The binder covered a surface of the cysteine-rich CPXCG target built from strands and adjoining loops, where hydrophobic side chains lay among acidic ones beside a cysteine-bearing turn.

Target sequence: MLSLEEHQGTCPYCGEPITVLLDLSQGTHSYVEDCQVCCRPISISVTEEEDGSLSVSLHDENSTF

The starting design, an 89-residue minibinder, met this surface with its first and third helices: SAKLIRYFNRIVDHHYEHIDALPDSEARTRLRRRLDRMASETMRQVLAQPSASAALQIVRQGQRLFRLEIMPQVLRERERARRLLGLNQ

Predicted complex (target, then binder):
């Protein structure tokens, strides 16, 4: 059973630090968590690399432009 | 797992902090009571799940519900309080 892991990140809207919880059993996945300061939805992308390490990125949901 | 429960409790505590920063009022009391009920219901569902992955999905659903149902009211009450202290028209 894989464990959950806390990850420190930065809100892409307001720059405040946030903590997110990653599910290591899910492999590559994404989800939304709200910033506690500005309340805007943050898209969180988790990518499992071939060497077993995780790549985590935080981006706003409207930044596709 | 204990890590998931701590994570959920942190989410709930954060929302309590936002509510408790409001001036003492009936609106603050109602919001706090509403968060209590929502958090309790979410926790019961989390504890009923057969796996940590399923429980995490319930936590994420609860967080979305807090954003949609609690935070708009907190922000409105914060703005009302700012206006009253600033003597705005």
């Amino acid at each position: 059973m894989l464990s959950l892991e806390e990850h420190q990140g930065t809100c892409p809207y307001c720059g405040e630090p946030i903590t997110v919880l990653l599910d290591l059993s899910q492999g590559t996945h994404s989800y939304v968590e709200d910033c506690q300061v500005c309340c805007r939805p943050i898209s969180i992308s988790v990518t499992e690399e071939e060497d077993g390490s995780l790549s985590v990125s935080l981006h706003d949901e409207n930044s596709t432009f | 797992s204990a890590k998931l429960i701590r994570y959920f409790n942190r989410i709930v505590d954060h929302h309590y902090e936002h509510i408790d920063a409001l001036p003492d009022s009936e609106a603050r009391t109602r919001l706090r009571r509403r968060l209590d009920r929502m958090a309790s219901e979410t926790m019961r569902q989390v504890l009923a799940q057969p796996s940590a992955s399923a429980a995490l999905q319930i936590v994420r659903q609860g967080q979305r519900l807090f954003r949609l149902e609690i935070m708009p009211q907190v922000l409105r009450e914060r703005e009302r309080a700012r206006r009253l202290l600033g003597l705005n028209q």

Nothing was measured: the structures were predicted, and each effect came from comparing the computed interfaces.

## Design 1: position 63

With leucine in place of the binder's Gln63, computed binding went down. On helix 3, the glutamine had rested against target Glu33. The variant could not be placed reliably, leaving the cause unclear.

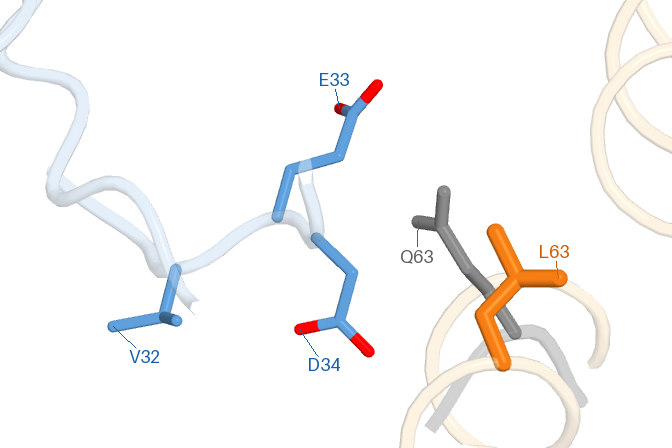
Leucine (orange) in place of Gln63 (gray), with target Val32, Glu33 and Asp34 (blue). Only one of the repeated predictions is pictured each time, with dashes for its possible hydrogen bonds; the text goes by what most predictions agree on, which may be fewer bonds.

## Design 2: positions 3, 10 and 63

Leucine in place of Lys3, threonine in place of Arg10 and glutamate in place of Gln63 were disfavored by the calculation. No dependable complex emerged. Losing Arg10's salt bridge to target Glu6 and putting an acid beside target Glu33 may both have hurt.

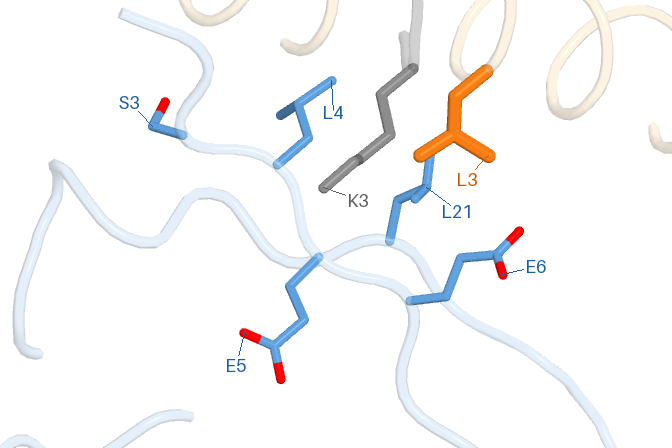
Leucine in place of Lys3, with target Leu4, Glu5, Glu6 and Leu21.

## Design 3: positions 1, 18 and 67

Leucine in place of Ser1, threonine in place of His18 and asparagine in place of Arg67 were predicted to be damaging. His18 had hydrogen-bonded to the backbone of target Gln36, and Arg67 had paired with target Asp34. Placement was uncertain, but asparagine could not supply that charge.

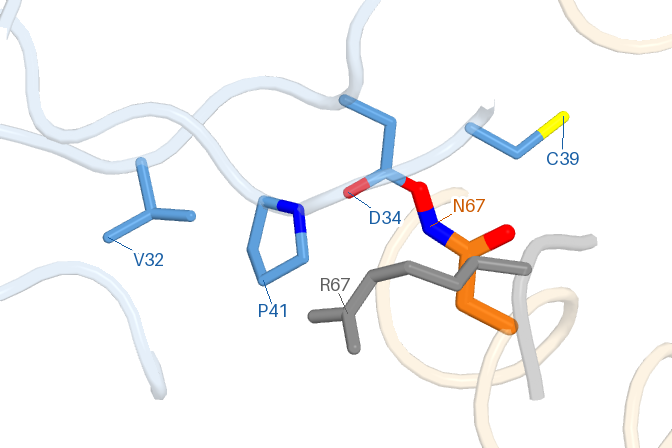
Asparagine in place of Arg67, with target Asp34, Cys39 and Pro41.

## Design 4: positions 7, 56 and 75

Phenylalanine in place of Tyr7, arginine in place of Leu56 and lysine in place of Leu75 were expected to make a weaker binder. The hydroxyl bonding Tyr7 to target Glu33 was gone, although without a trustworthy pose no single substitution could be blamed.

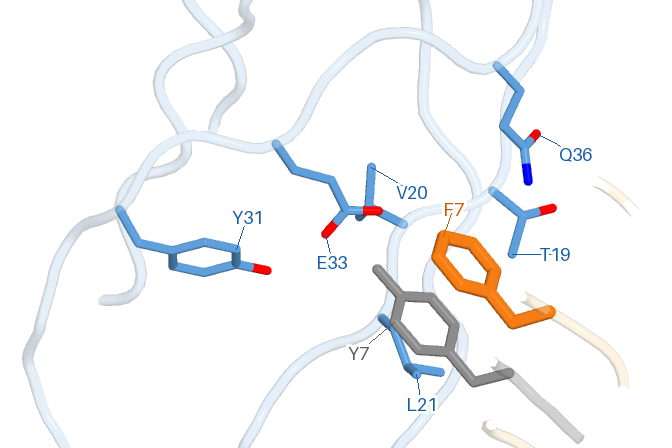
Phenylalanine in place of Tyr7, with target Val20, Leu21 and Glu33.

## Design 5: positions 60 and 67

Isoleucine in place of both Arg60 and Arg67 lowered computed binding. These helix 3 arginines had met target Tyr31, Asp34 and Pro41. The new arrangement was unresolved; shorter, uncharged side chains probably suited this acidic strand poorly.

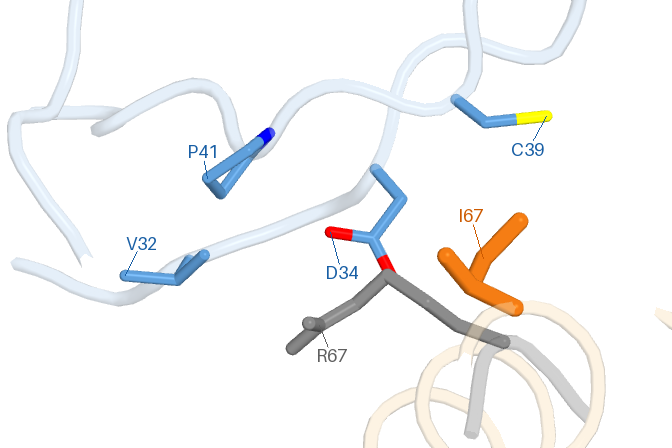
Isoleucine in place of Arg67, with target Asp34, Cys39 and Pro41.

## Design 6: position 63

Aspartate in place of Gln63 was disfavored by the calculation. Repulsion from target Glu33 and Asp34 was a plausible cause, though the model was too uncertain to show it.

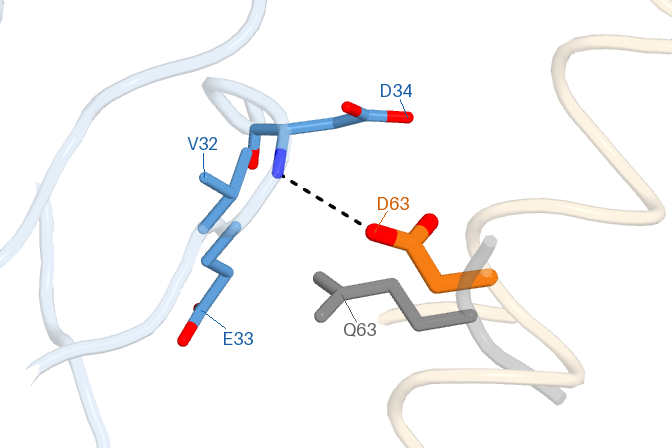
Aspartate in place of Gln63, with target Val32, Glu33 and Asp34.

## Design 7: positions 3, 7 and 14

With isoleucine in place of Lys3, phenylalanine in place of Tyr7 and tryptophan in place of His14, computed binding fell. The original helix 1 residues had hydrogen-bonded to target Leu4, Glu33 and Gln36, respectively. The variant found no clear position, and the starting design remained the parent.

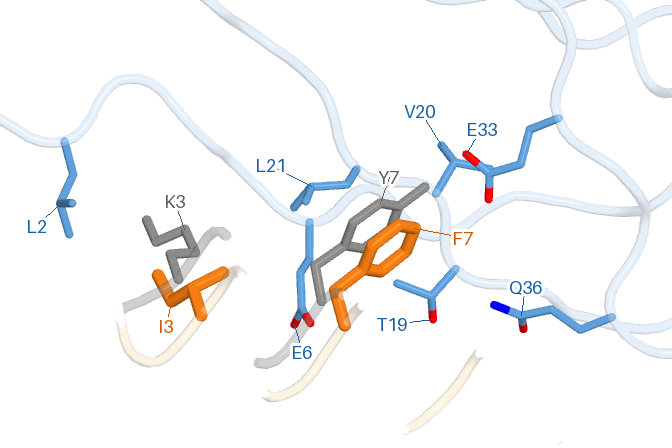
Phenylalanine in place of Tyr7 and isoleucine in place of Lys3, with target Glu6, Leu21 and Glu33.

## Design 8: position 7

Histidine in place of Tyr7 was predicted to be advantageous, and this design became the parent. Histidine kept the packing against target Val20 and Leu21 and the hydrogen bond to Glu33, while adding one to Gln36. Its compact ring, with two nitrogens, seemed suited to bridging these polar partners.

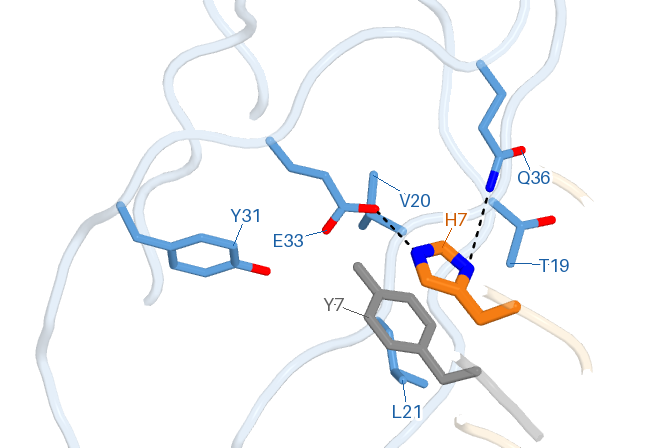
Histidine in place of Tyr7, with target Val20, Leu21, Glu33 and Gln36.

## Design 9: positions 53, 63 and 67

Asparagine in place of Ser53, threonine in place of Gln63 and glutamine in place of Arg67 sent computed binding sharply down. In the parent, Ser53 had hydrogen-bonded to target Asp23, while the other two held target Asp34 by its backbone and its charge. Disturbing all three may explain why no reliable complex was predicted.

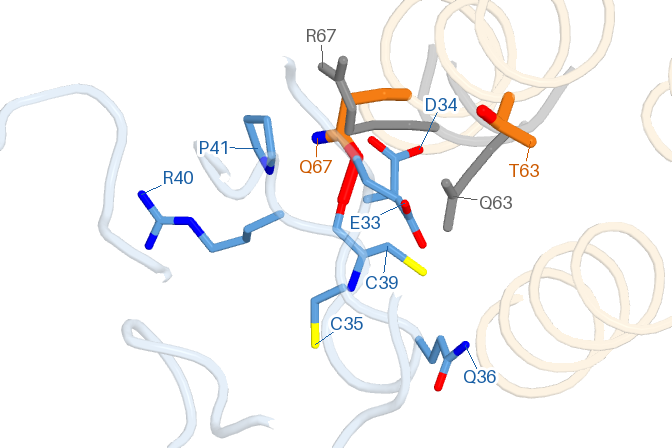
Glutamine in place of Arg67 and threonine in place of Gln63, with target Glu33, Asp34 and Pro41.

## Design 10: positions 11, 15 and 56

Leucine in place of Ile11, arginine in place of His15 and tyrosine in place of Leu56 were favored by the calculation and carried forward. Leu56 had touched only target Leu21. Tyrosine also reached target Leu4, Tyr31 and Glu33, and hydrogen-bonded to Glu33 and the Leu21 backbone. Position 11 stayed against target Gln36, and position 15 lost contact with target Cys39. The tyrosine's contribution was not tested separately.

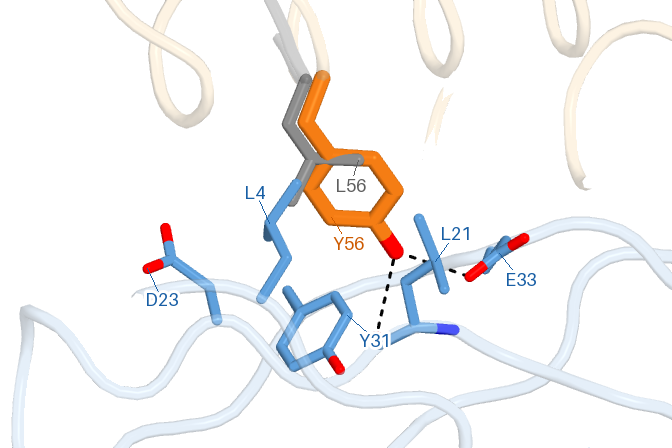
Tyrosine in place of Leu56, with target Leu4, Leu21, Tyr31 and Glu33.

## Design 11: positions 14 and 18

Phenylalanine in place of His14 and methionine in place of His18 were expected to give a much stronger binder, which became the parent. Phenylalanine retained the contact with target Gln36, while position 18 exchanged a hydrogen bond to the target's Val37 backbone for packing against Cys39. Together they suggested that this turn welcomed nonpolar cover.

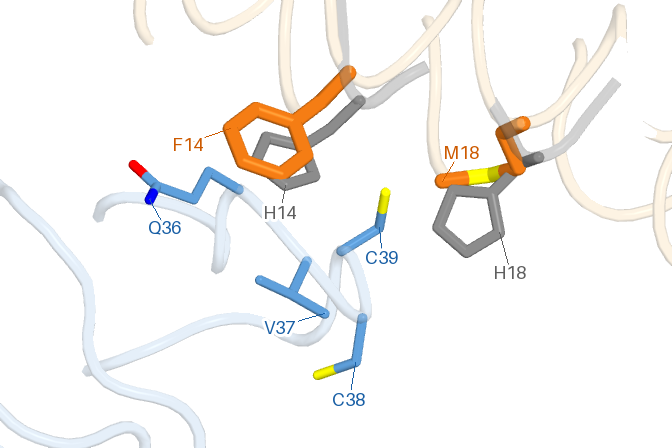
Phenylalanine in place of His14 and methionine in place of His18, with target Gln36, Val37, Cys38 and Cys39.

## Design 12: positions 3, 62 and 63

With leucine in place of Lys3, phenylalanine in place of Gly62 and leucine in place of Gln63, computed binding went up, and all three were kept. Position 3 traded a salt bridge with target Glu5 for packing against Glu6 and Leu21. Binder Phe62 made no consistent target contact, and Leu63 lay against target Glu33 and Asp34 without glutamine's hydrogen bonds. These contacts did not fully explain the gain. Leu63 alone had been disfavored in design 1, so either its surroundings mattered or its companions outweighed it.

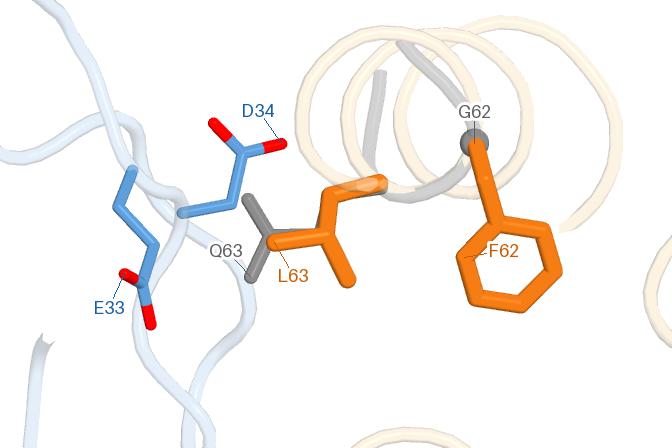
Leucine in place of Gln63 and phenylalanine in place of Gly62, with target Glu33 and Asp34.

## Design 13: positions 11, 15 and 56

Isoleucine in place of Leu11, histidine in place of Arg15 and leucine in place of Tyr56 were predicted to be severely damaging. This reversal of design 10 left position 56 touching only target Leu21, with no hydrogen bonds. Positions 11 and 15 merely grazed the target, and the bond Arg15 had acquired to the target's Cys35 backbone disappeared.

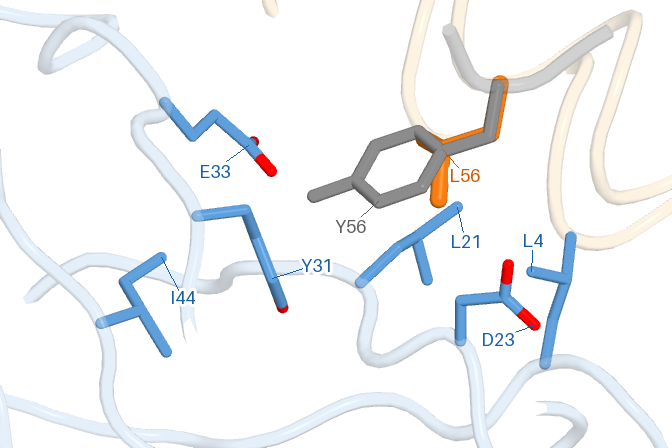
Leucine in place of Tyr56, with target Leu4, Leu21, Asp23, Tyr31 and Glu33.

## Design 14: position 53

Asparagine in place of Ser53 was predicted to be tolerated, with no clear gain, and the parent stood. It kept the hydrogen bond to target Asp23 and swapped one with Gln26 for one with the target's Ser3 backbone, apparently an even trade. This hinted that design 9 had suffered from its other substitutions, although its parent differed.

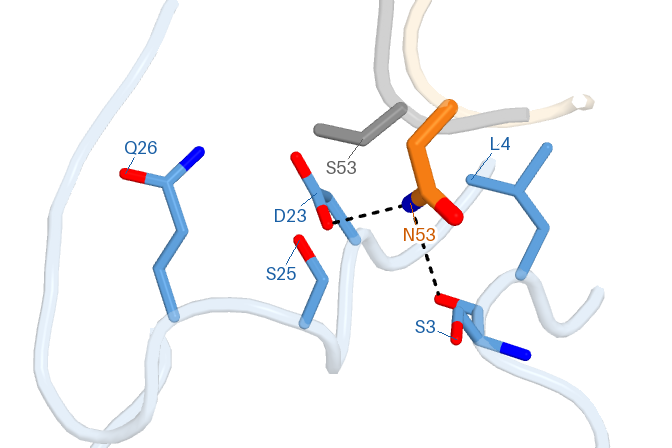
Asparagine in place of Ser53, with target Ser3, Asp23 and Gln26.

## Design 15: position 10

Isoleucine in place of Arg10 left computed binding essentially unchanged and was not retained. By now the arginine only brushed target Thr19 and Gln36, so there was probably little to lose. Isoleucine made no lasting contact, while binder Arg6 gained a salt bridge to target Glu6.

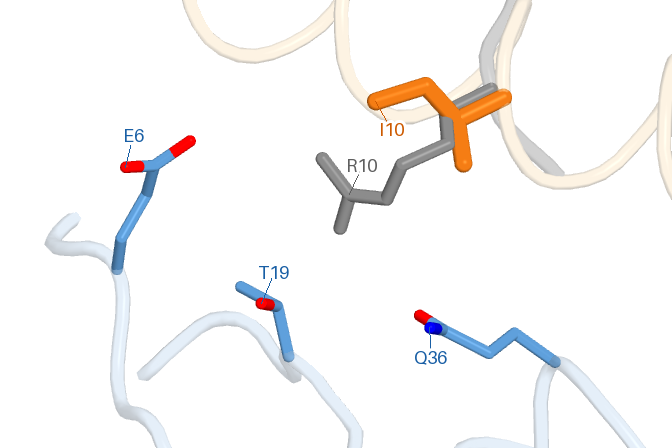
Isoleucine in place of Arg10, with target Glu6, Thr19 and Gln36.

## Design 16: positions 7, 53 and 66

Valine in place of His7, histidine in place of Ser53 and isoleucine in place of Phe66 were strongly disfavored by the calculation. Valine could not reproduce His7's hydrogen bond to target Glu33. However, Ser53 had bonded to target Asp23 and Gln26, and Phe66 had covered target Cys39, so with the pose undetermined the loss could not be apportioned.

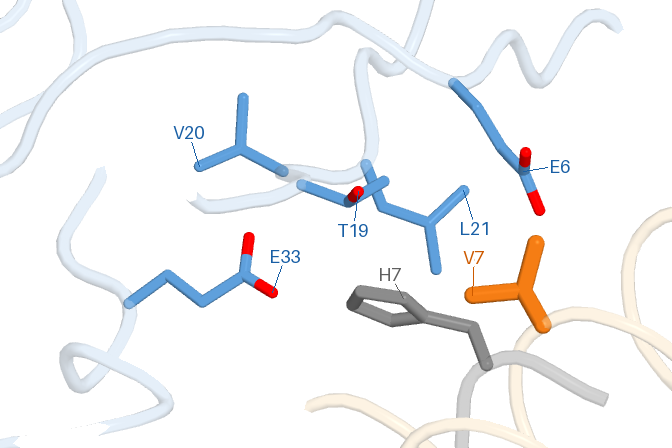
Valine in place of His7, with target Thr19, Val20, Leu21 and Glu33.

## What the predictions favored

Design 12 was the best overall, expected to be a far stronger binder than the start: SALLIRHFNRLVDFRYEMIDALPDSEARTRLRRRLDRMASETMRQVLAQPSASAAYQIVRQFLRLFRLEIMPQVLRERERARRLLGLNQ

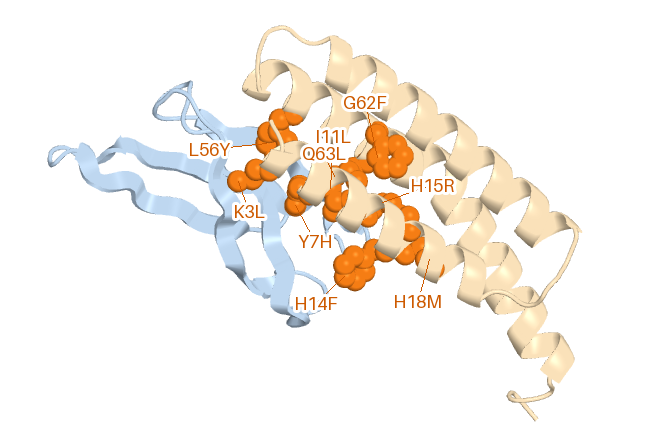
The final complex, with the target pale blue, the binder pale orange and side chains differing from the start as orange spheres.

Over target Leu21 and Glu33, the predictions favored rings able both to pack and to hydrogen-bond: histidine at binder position 7 and tyrosine at 56. Only the histidine's benefit was isolated. Around target Gln36 and Cys39 they favored nonpolar cover, supplied by binder Leu11, Phe14, Met18, Phe66 and Met71. Binder Arg67 paired with target Asp34, and every design replacing it was disfavored, though always with other substitutions present.

Binder position 53 accepted either serine or asparagine as a small polar partner for target Asp23, and position 10 did not need its charge in the best design. The calculations argued against an acid at position 63, against side chains unable to hydrogen-bond at 7, and against giving up Tyr56 together with Leu11 and Arg15.